Engineer: The target is a DUF922 domain-containing protein from Sphingomonas, possibly just one domain of it.

Its sequence is: MNLIITAGLLLGSPTAGAPMADAHRVEIDHRGQRVDVTYRSDMDVAHKQVGAVSAPGRAGTLRCTWQANVSVQREARSAAGHVLTRTIASDAPIEGSRPGWCSGQRNAIAQDVAARTGEVRQHLLAVAERDREALALELDAAHSPVRS

The starting design, a 94-residue minibinder, is: SNASVTMTVDEEAGTVTIIVRSRSYAHASAAVADMIRTFAAAVGEVRVEVSDDPEPLPDGEVEITLTITFFDVSPEEVEIIRDLVRELRRVLAQ

Structure prediction before any mutation:
Amino acid sequence: MNLIITAGLLLGSPTAGAPMADAHRVEIDHRGQRVDVTYRSDMDVAHKQVGAVSAPGRAGTLRCTWQANVSVQREARSAAGHVLTRTIASDAPIEGSRPGWCSGQRNAIAQDVAARTGEVRQHLLAVAERDREALALELDAAHSPVRS
Amino acid sequence: SNASVTMTVDEEAGTVTIIVRSRSYAHASAAVADMIRTFAAAVGEVRVEVSDDPEPLPDGEVEITLTITFFDVSPEEVEIIRDLVRELRRVLAQ
Repeated sequence: MNLIITAGLLLGSPTAGAPMADAHRVEIDHRGQRVDVTYRSDMDVAHKQVGAVSAPGRAGTLRCTWQANVSVQREARSAAGHVLTRTIASDAPIEGSRPGWCSGQRNAIAQDVAARTGEVRQHLLAVAERDREALALELDAAHSPVRS
Repeated sequence: SNASVTMTVDEEAGTVTIIVRSRSYAHASAAVADMIRTFAAAVGEVRVEVSDDPEPLPDGEVEITLTITFFDVSPEEVEIIRDLVRELRRVLAQ
């Protein structure tokens, strides 16, 4: 179990585990204030059946293609308790395929994804690094005096 | 149960799209696979894509939408697909 029926497209699917999520936490000092920043990724594996099905006795070319869709949310929490949350990335950092029907490849694809979670972690870290300037601008905008 | 099946023909693209909505992925996916195999047996070879999209429902259940696209479909083959869709509807009504 699990690829297509599991909540949100993962493995519908003789086995489905907990949501595939990861987090990266940093503390930054922005203009003298400590800001706790958490980058959370959620991963959903999408499958697509592609190719040709042939009459009995001839080889088909069916493949099950997959991609891991990863969204990254950033939560910035100031010492004053203000919280800024937004989605900063939505990408498919890993993808692959296996021969045959998707229904018969669920476990193998889950293992392929599990073998590449380090690449997803590196994606999360790269997204966090690229976010540094945008975060600083958002924090400046949140602290800008708005004349009431 | 409350499965639904729609069929759309795009003559310019040479494609036929079938959309199946069901609360039972196992039943719907098996019926769709049988339809595709039956089509392949009748015409020799079928180029196909199948995708799914689960949607959470207010009652806590999930509705699965399966989108089946057949490519390079001749007018004669469209008519075979119409018959297969009729059978698919019958199977999913059980």

Where does the binder sit?

Analyst: Its third strand pairs with a target strand through backbone hydrogen bonds to target Q49, G51 and V53. Its first helix lies against target V53, S54, W101 and R106. All structures and outcomes here are computed, and none is confirmed by experiment.

Engineer: Binder P54, on the third strand, rests against target L9. What does P54L do?

Analyst: It underperforms the start in silico, and no reliable placement on the target emerges. Proline's backbone restraint may help here, but that is an inference.

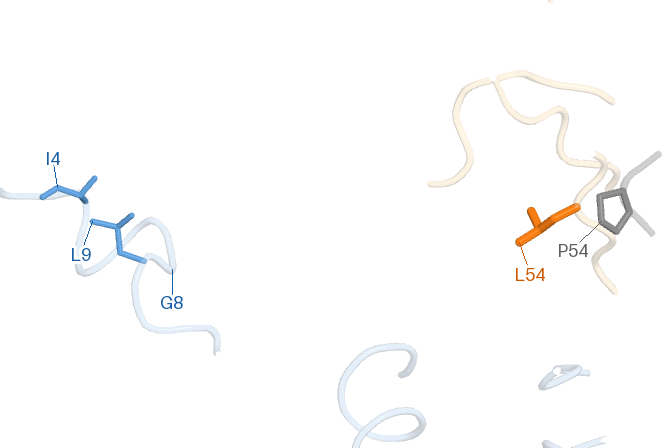
Binder P54L is shown with target I4, G8 and L9, with the old side chain gray, the new one orange and target residues blue. Dashes in these pictures mark polar contacts in a single prediction; the description keeps to bonds found in a majority of the models.

Engineer: And P54W, replacing that same contact with target L9?

Analyst: The calculation disfavors it too, again without a dependable pose. A larger hydrophobic surface seems no replacement for proline, and the start remains the working design.

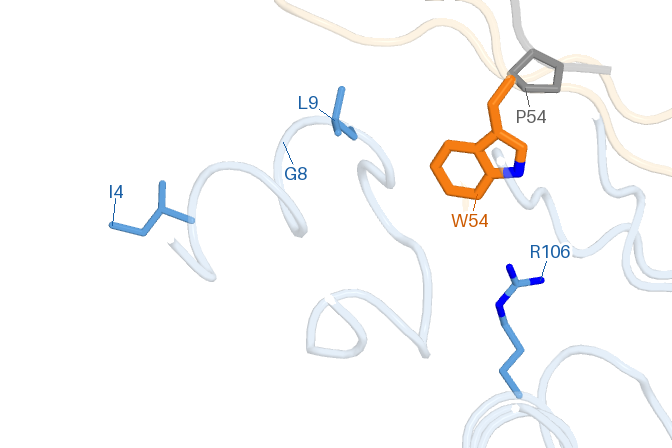
Binder P54W is shown with target I4, G8, L9 and R106.

Engineer: Binder A40, in the first helix, sits against target V53 and S54. How does A40I fare?

Analyst: It underperforms by a wide margin in silico, leaving the binding mode uncertain. Alanine probably fits a space too tight for a branched side chain.

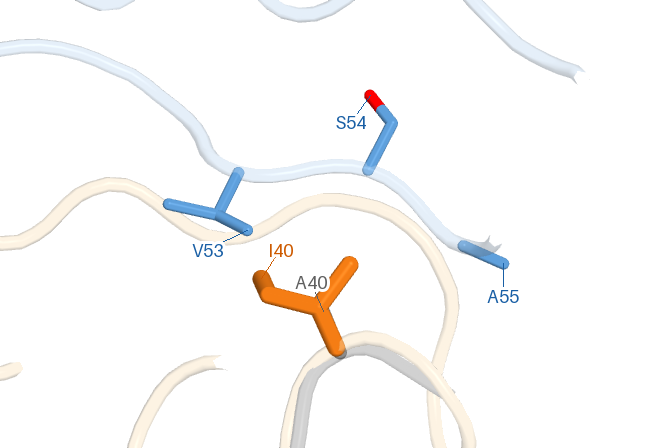
Binder A40I is overlaid on the earlier pose beside target V53, S54 and A55.

Engineer: Binder V48 shares a backbone hydrogen bond with target G51. What about V48A?

Analyst: The calculation strongly disfavors it and finds no convincing pose. Alanine can make the same backbone bond, so the cost may lie in its lower strand propensity or reduced packing.

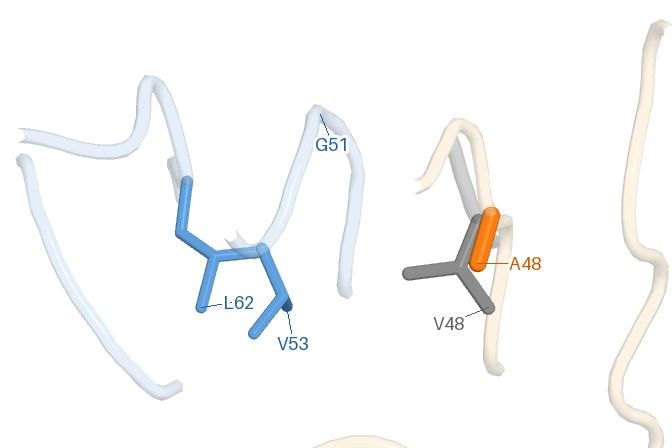
Binder V48A is overlaid on the earlier pose beside target G51, V53 and L62.

Engineer: Binder Y25 packs against and hydrogen-bonds to target R106, while binder E45 touches target A52 and hydrogen-bonds to S54. What happens with Y25I+E45Y?

Analyst: This variant underperforms in silico, with no trustworthy arrangement of the chains. Both substitutions replace hydrogen-bonding side chains, which may matter, but their effects cannot be separated.

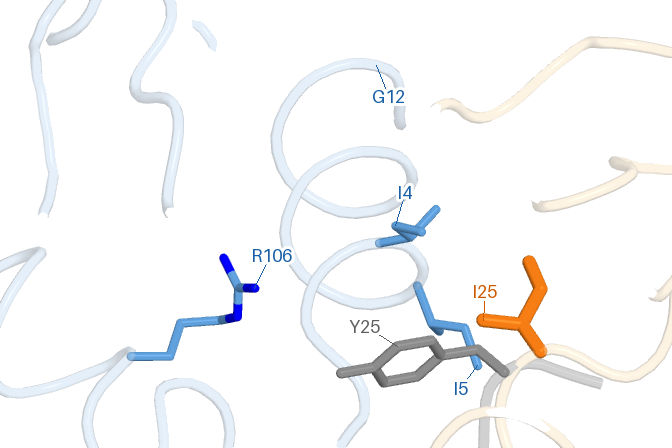
Binder Y25I is shown with target I4, I5, G12 and R106.

Engineer: Binder A33, in the first helix, lies against target W101. What does A33E do?

Analyst: It outperforms the start in silico and becomes the working design. Glutamate keeps the contact with target W101 and adds a hydrogen bond to target S103. Its methylene groups plausibly cover the ring while its carboxylate reaches the serine.

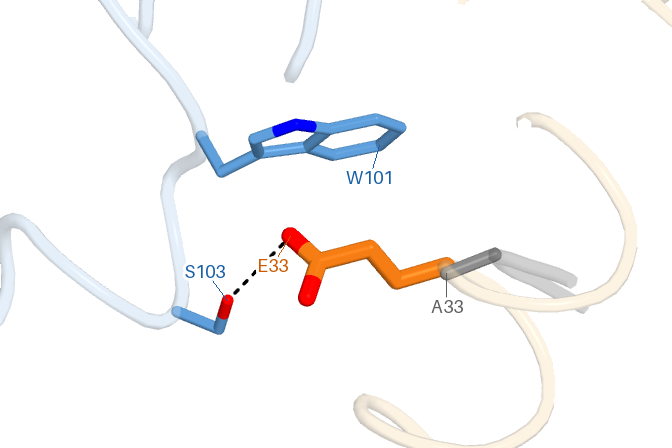
Binder A33E is shown with target W101 and S103.

Engineer: Binder E45 now touches target A52 and S54, hydrogen-bonding to the latter, and binder V48 pairs with target G51. How about E45V+V48Y?

Analyst: The pair is heavily disfavored by the calculation, and its placement is unresolved. Valine cannot make glutamate's side-chain hydrogen bond, and tyrosine may crowd the paired strands. Either could be responsible.

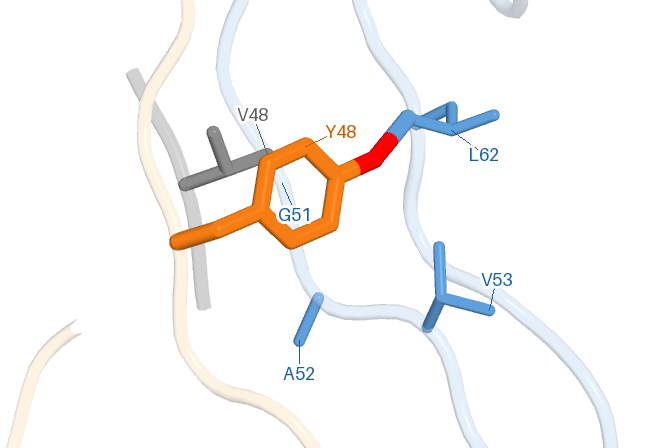
Binder V48Y is shown with target G51, A52, V53 and L62.

Engineer: Binder S51, on the third strand, only grazes target H47 and K48. What comes of S51P?

Analyst: The calculation favors it, so it joins A33E in the working design. Proline packs against target K48, and neighboring binder D52 gains hydrogen bonds to target H47, including one between backbones. The ring may hold the chain in a shape that extends the strand pairing.

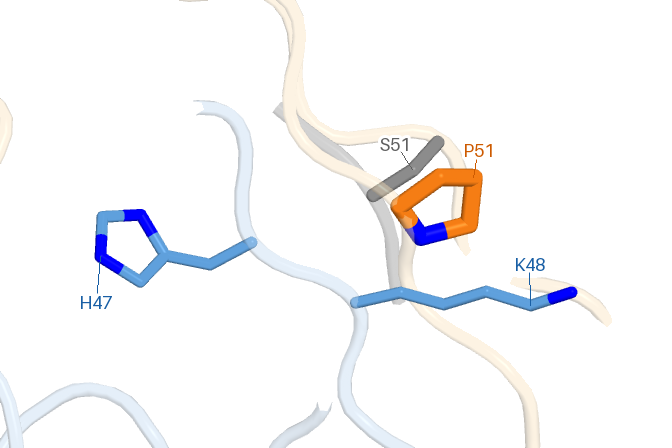
Binder S51P is shown with target H47 and K48.

Engineer: In this design, binder Y25 leans on target S103 and R106. What does Y25L do?

Analyst: It underperforms badly in silico. Leucine makes no lasting target contact, and the binder shifts. Binder R37 leaves target W101, binder P51 leaves target K48, and binder D52 loses a hydrogen bond to the backbone of target H47. Tyrosine's long aromatic side chain probably helps set the whole orientation.

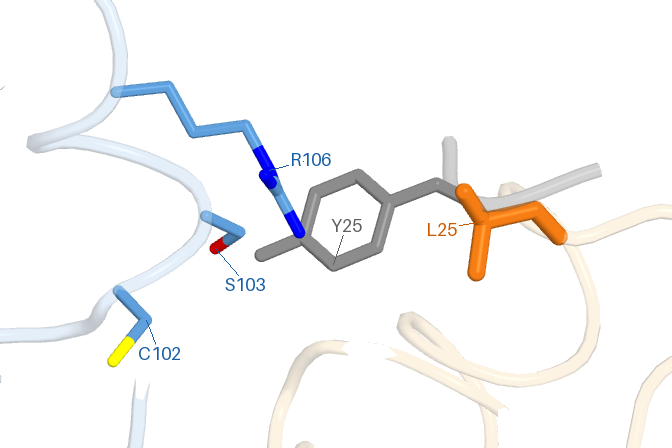
Binder Y25L is shown with target C102, S103 and R106.

Engineer: Binder V46 pairs its backbone with target V53. And V46F?

Analyst: That is strongly disfavored by the calculation. The backbone bond survives, so the contacts do not explain the result. The ring may simply be hard to accommodate.

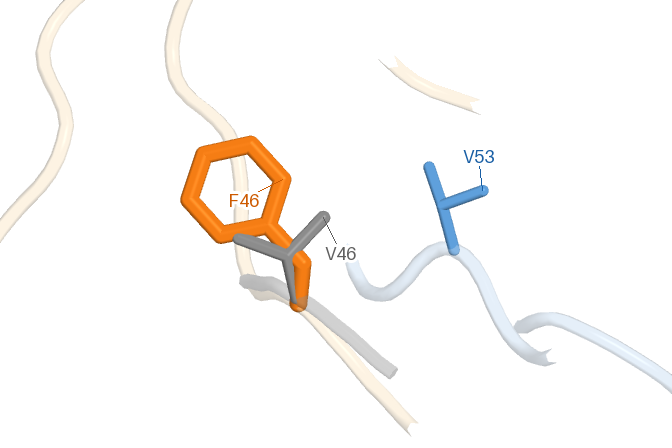
Binder V46F is shown with target V53.

Engineer: Returning to binder A40, against target V53 and S54, how does A40L compare?

Analyst: In silico it greatly underperforms the working design and has no reliable pose. Leucine suits helices better than isoleucine does, so their shared outcome points toward size as the problem.

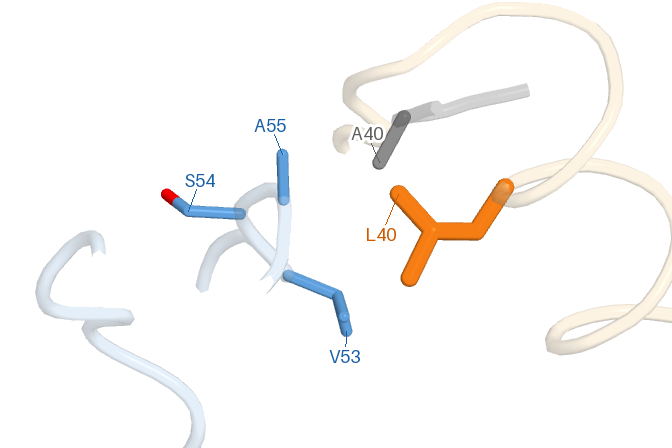
Binder A40L is shown with target V53, S54 and A55.

Engineer: Binder P54 now just brushes target D44. What about P54V?

Analyst: The calculation is essentially indifferent, and proline stays. Valine has no persistent target contact. This position seems peripheral in the current design; the earlier costs of leucine and tryptophan could reflect their size or the different background.

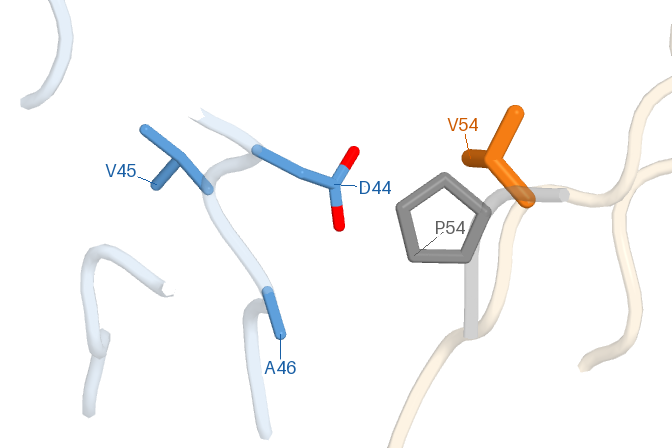
Binder P54V is shown with target D44, V45 and A46.

Engineer: Binder A40 meets target V53 and S54, and binder E49 packs against target K48 in a salt bridge. What does A40K+E49Q do?

Analyst: It is sharply disfavored by the calculation, with no credible docking. Lysine may overfill the alanine's space, while glutamine lacks the charge for a salt bridge. Neither substitution can be blamed alone.

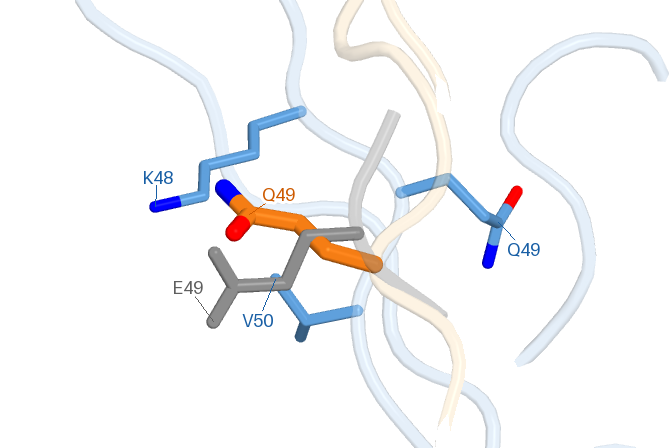
Binder E49Q is overlaid on the earlier pose beside target K48, Q49 and V50.

Engineer: What about A40I in the current background, where the alanine still touches target V53 and S54?

Analyst: Once more it underperforms severely in silico and cannot be placed with confidence. The contacts gained elsewhere apparently do not compensate for bulk here.

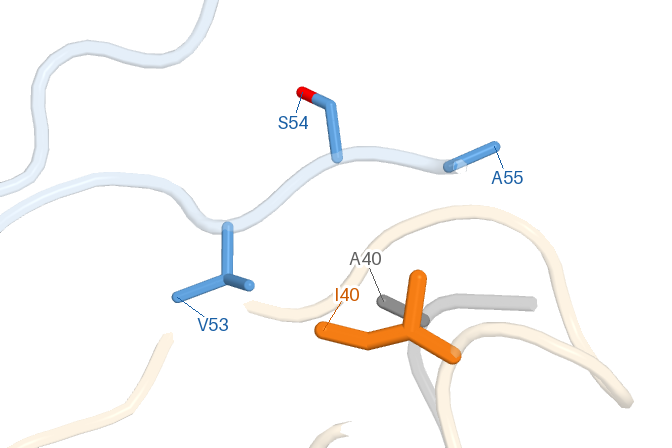
Binder A40I is shown with target V53, S54 and A55.

Engineer: Binder R47 lightly touches target G51 and A52. Binder V50 packs against target Q49 and pairs with its backbone. How does R47E+V50A fare?

Analyst: The calculation disfavors it by a large margin. Binder E47 remains a marginal contact, and binder A50 keeps the backbone bond but loses the packing. The pose moves, separating binder R37 from target W101 and costing binder D52 hydrogen bonds to target H47. The smaller side chain may loosen the strand, though the charge reversal could also contribute.

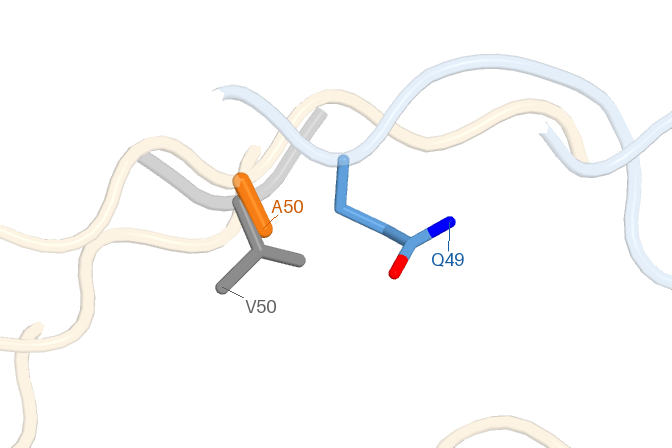
Binder V50A is shown beside target Q49, with the old binder overlaid on the new pose.

Engineer: Consider A40L+E45L. The alanine sits on target V53 and S54, and the glutamate touches target A52 and hydrogen-bonds to S54.

Analyst: This variant greatly underperforms in silico, and its pose is uncertain. A40L alone already carries a large penalty, so this says little about E45L.

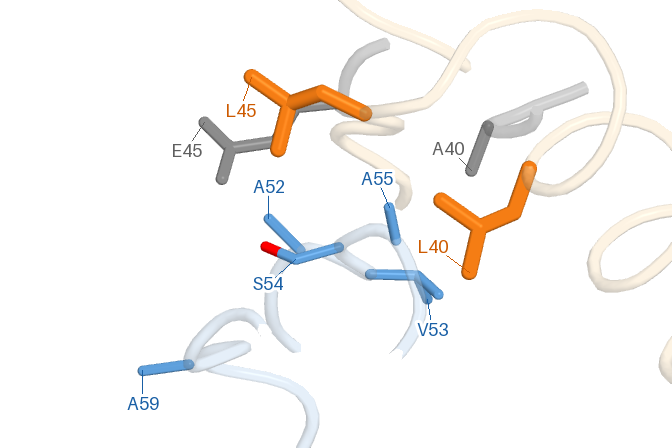
Binder A40L+E45L is shown with target A52, V53, S54, A55 and A59.

Engineer: Binder V50 pairs with and packs against target Q49. Binder D52 touches and hydrogen-bonds to target H47 and forms a salt bridge with target R106. What does V50I+D52E do?

Analyst: It outperforms the working design in silico, and both substitutions carry forward. Binder I50 keeps valine's contacts. Binder E52 retains the backbone pairing and salt bridge but drops the other contacts with target H47. Binder Y25 gains a hydrogen bond to the backbone of target S103, while binder E49 loses its packing and salt bridge with target K48. The slightly longer side chains may seat the binder better, but neither can be credited separately.

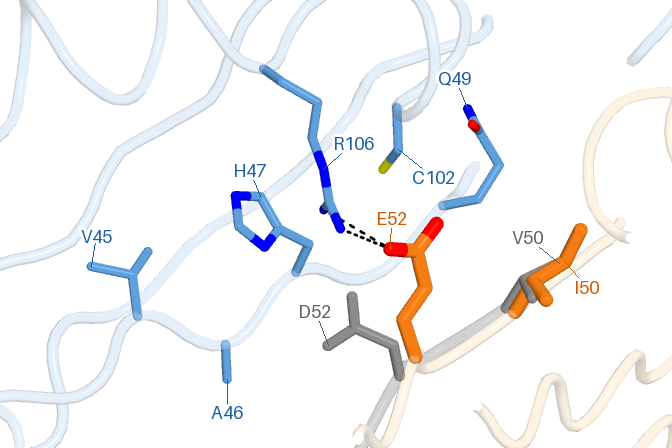
Binder V50I+D52E is shown with target V45, A46, H47, Q49, C102 and R106.

Engineer: Binder F70, on the fourth strand, has no consistent contact with the target. What about F70I?

Analyst: It comes out about level in silico, so phenylalanine stays. Isoleucine also lies away from the target, which probably explains the tolerance, although binder E45 loses its hydrogen bond and packing with target S54.

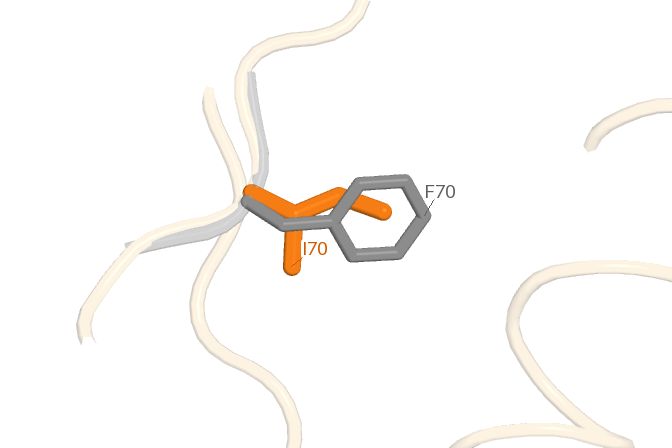
Binder F70I is shown with no target residue close enough to draw.

Engineer: Which design ranks highest overall?

Analyst: The one carrying A33E+V50I+S51P+D52E, which far outperforms the start in silico and has a confidently predicted interface.

Its sequence is: SNASVTMTVDEEAGTVTIIVRSRSYAHASAAVEDMIRTFAAAVGEVRVEIPEDPEPLPDGEVEITLTITFFDVSPEEVEIIRDLVRELRRVLAQ

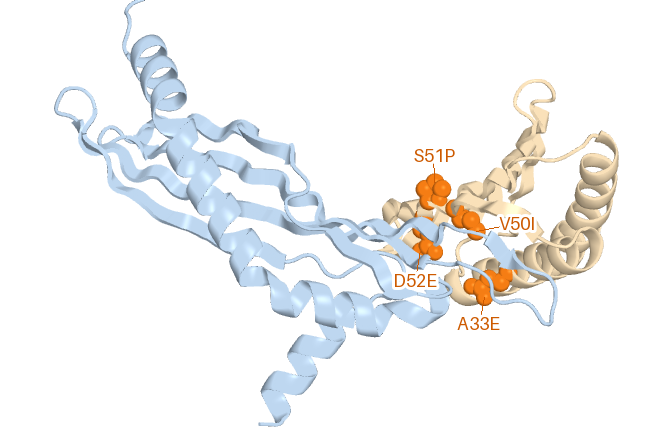
The final complex is shown with the target pale blue, the binder pale orange and side chains that differ from the start as orange spheres.

Engineer: So what does this target want from a binder?

Analyst: The predictions favor an extended backbone pairing, with binder G44, V46, V48, I50 and E52 meeting target A55, V53, G51, Q49 and H47, respectively. Beta-branched hydrophobic side chains suit binder positions 46, 48 and 50, and proline suits 51, against target K48. Acidic residues flank this stretch: binder E45 reaches target S54 and R58, and binder E52 reaches target R106.

On the binder's helix, they favor tyrosine at 25 against target S103 and R106, glutamate at 33 spanning target W101 and S103, and a small alanine at 40 against target V53 and S54. Binder I36 supplies hydrophobic packing between target V53 and W101, though no variant tests it.

The changes to avoid, by these predictions, are added bulk at binder position 40, phenylalanine at 46, alanine at 48 and leucine in place of the tyrosine at 25.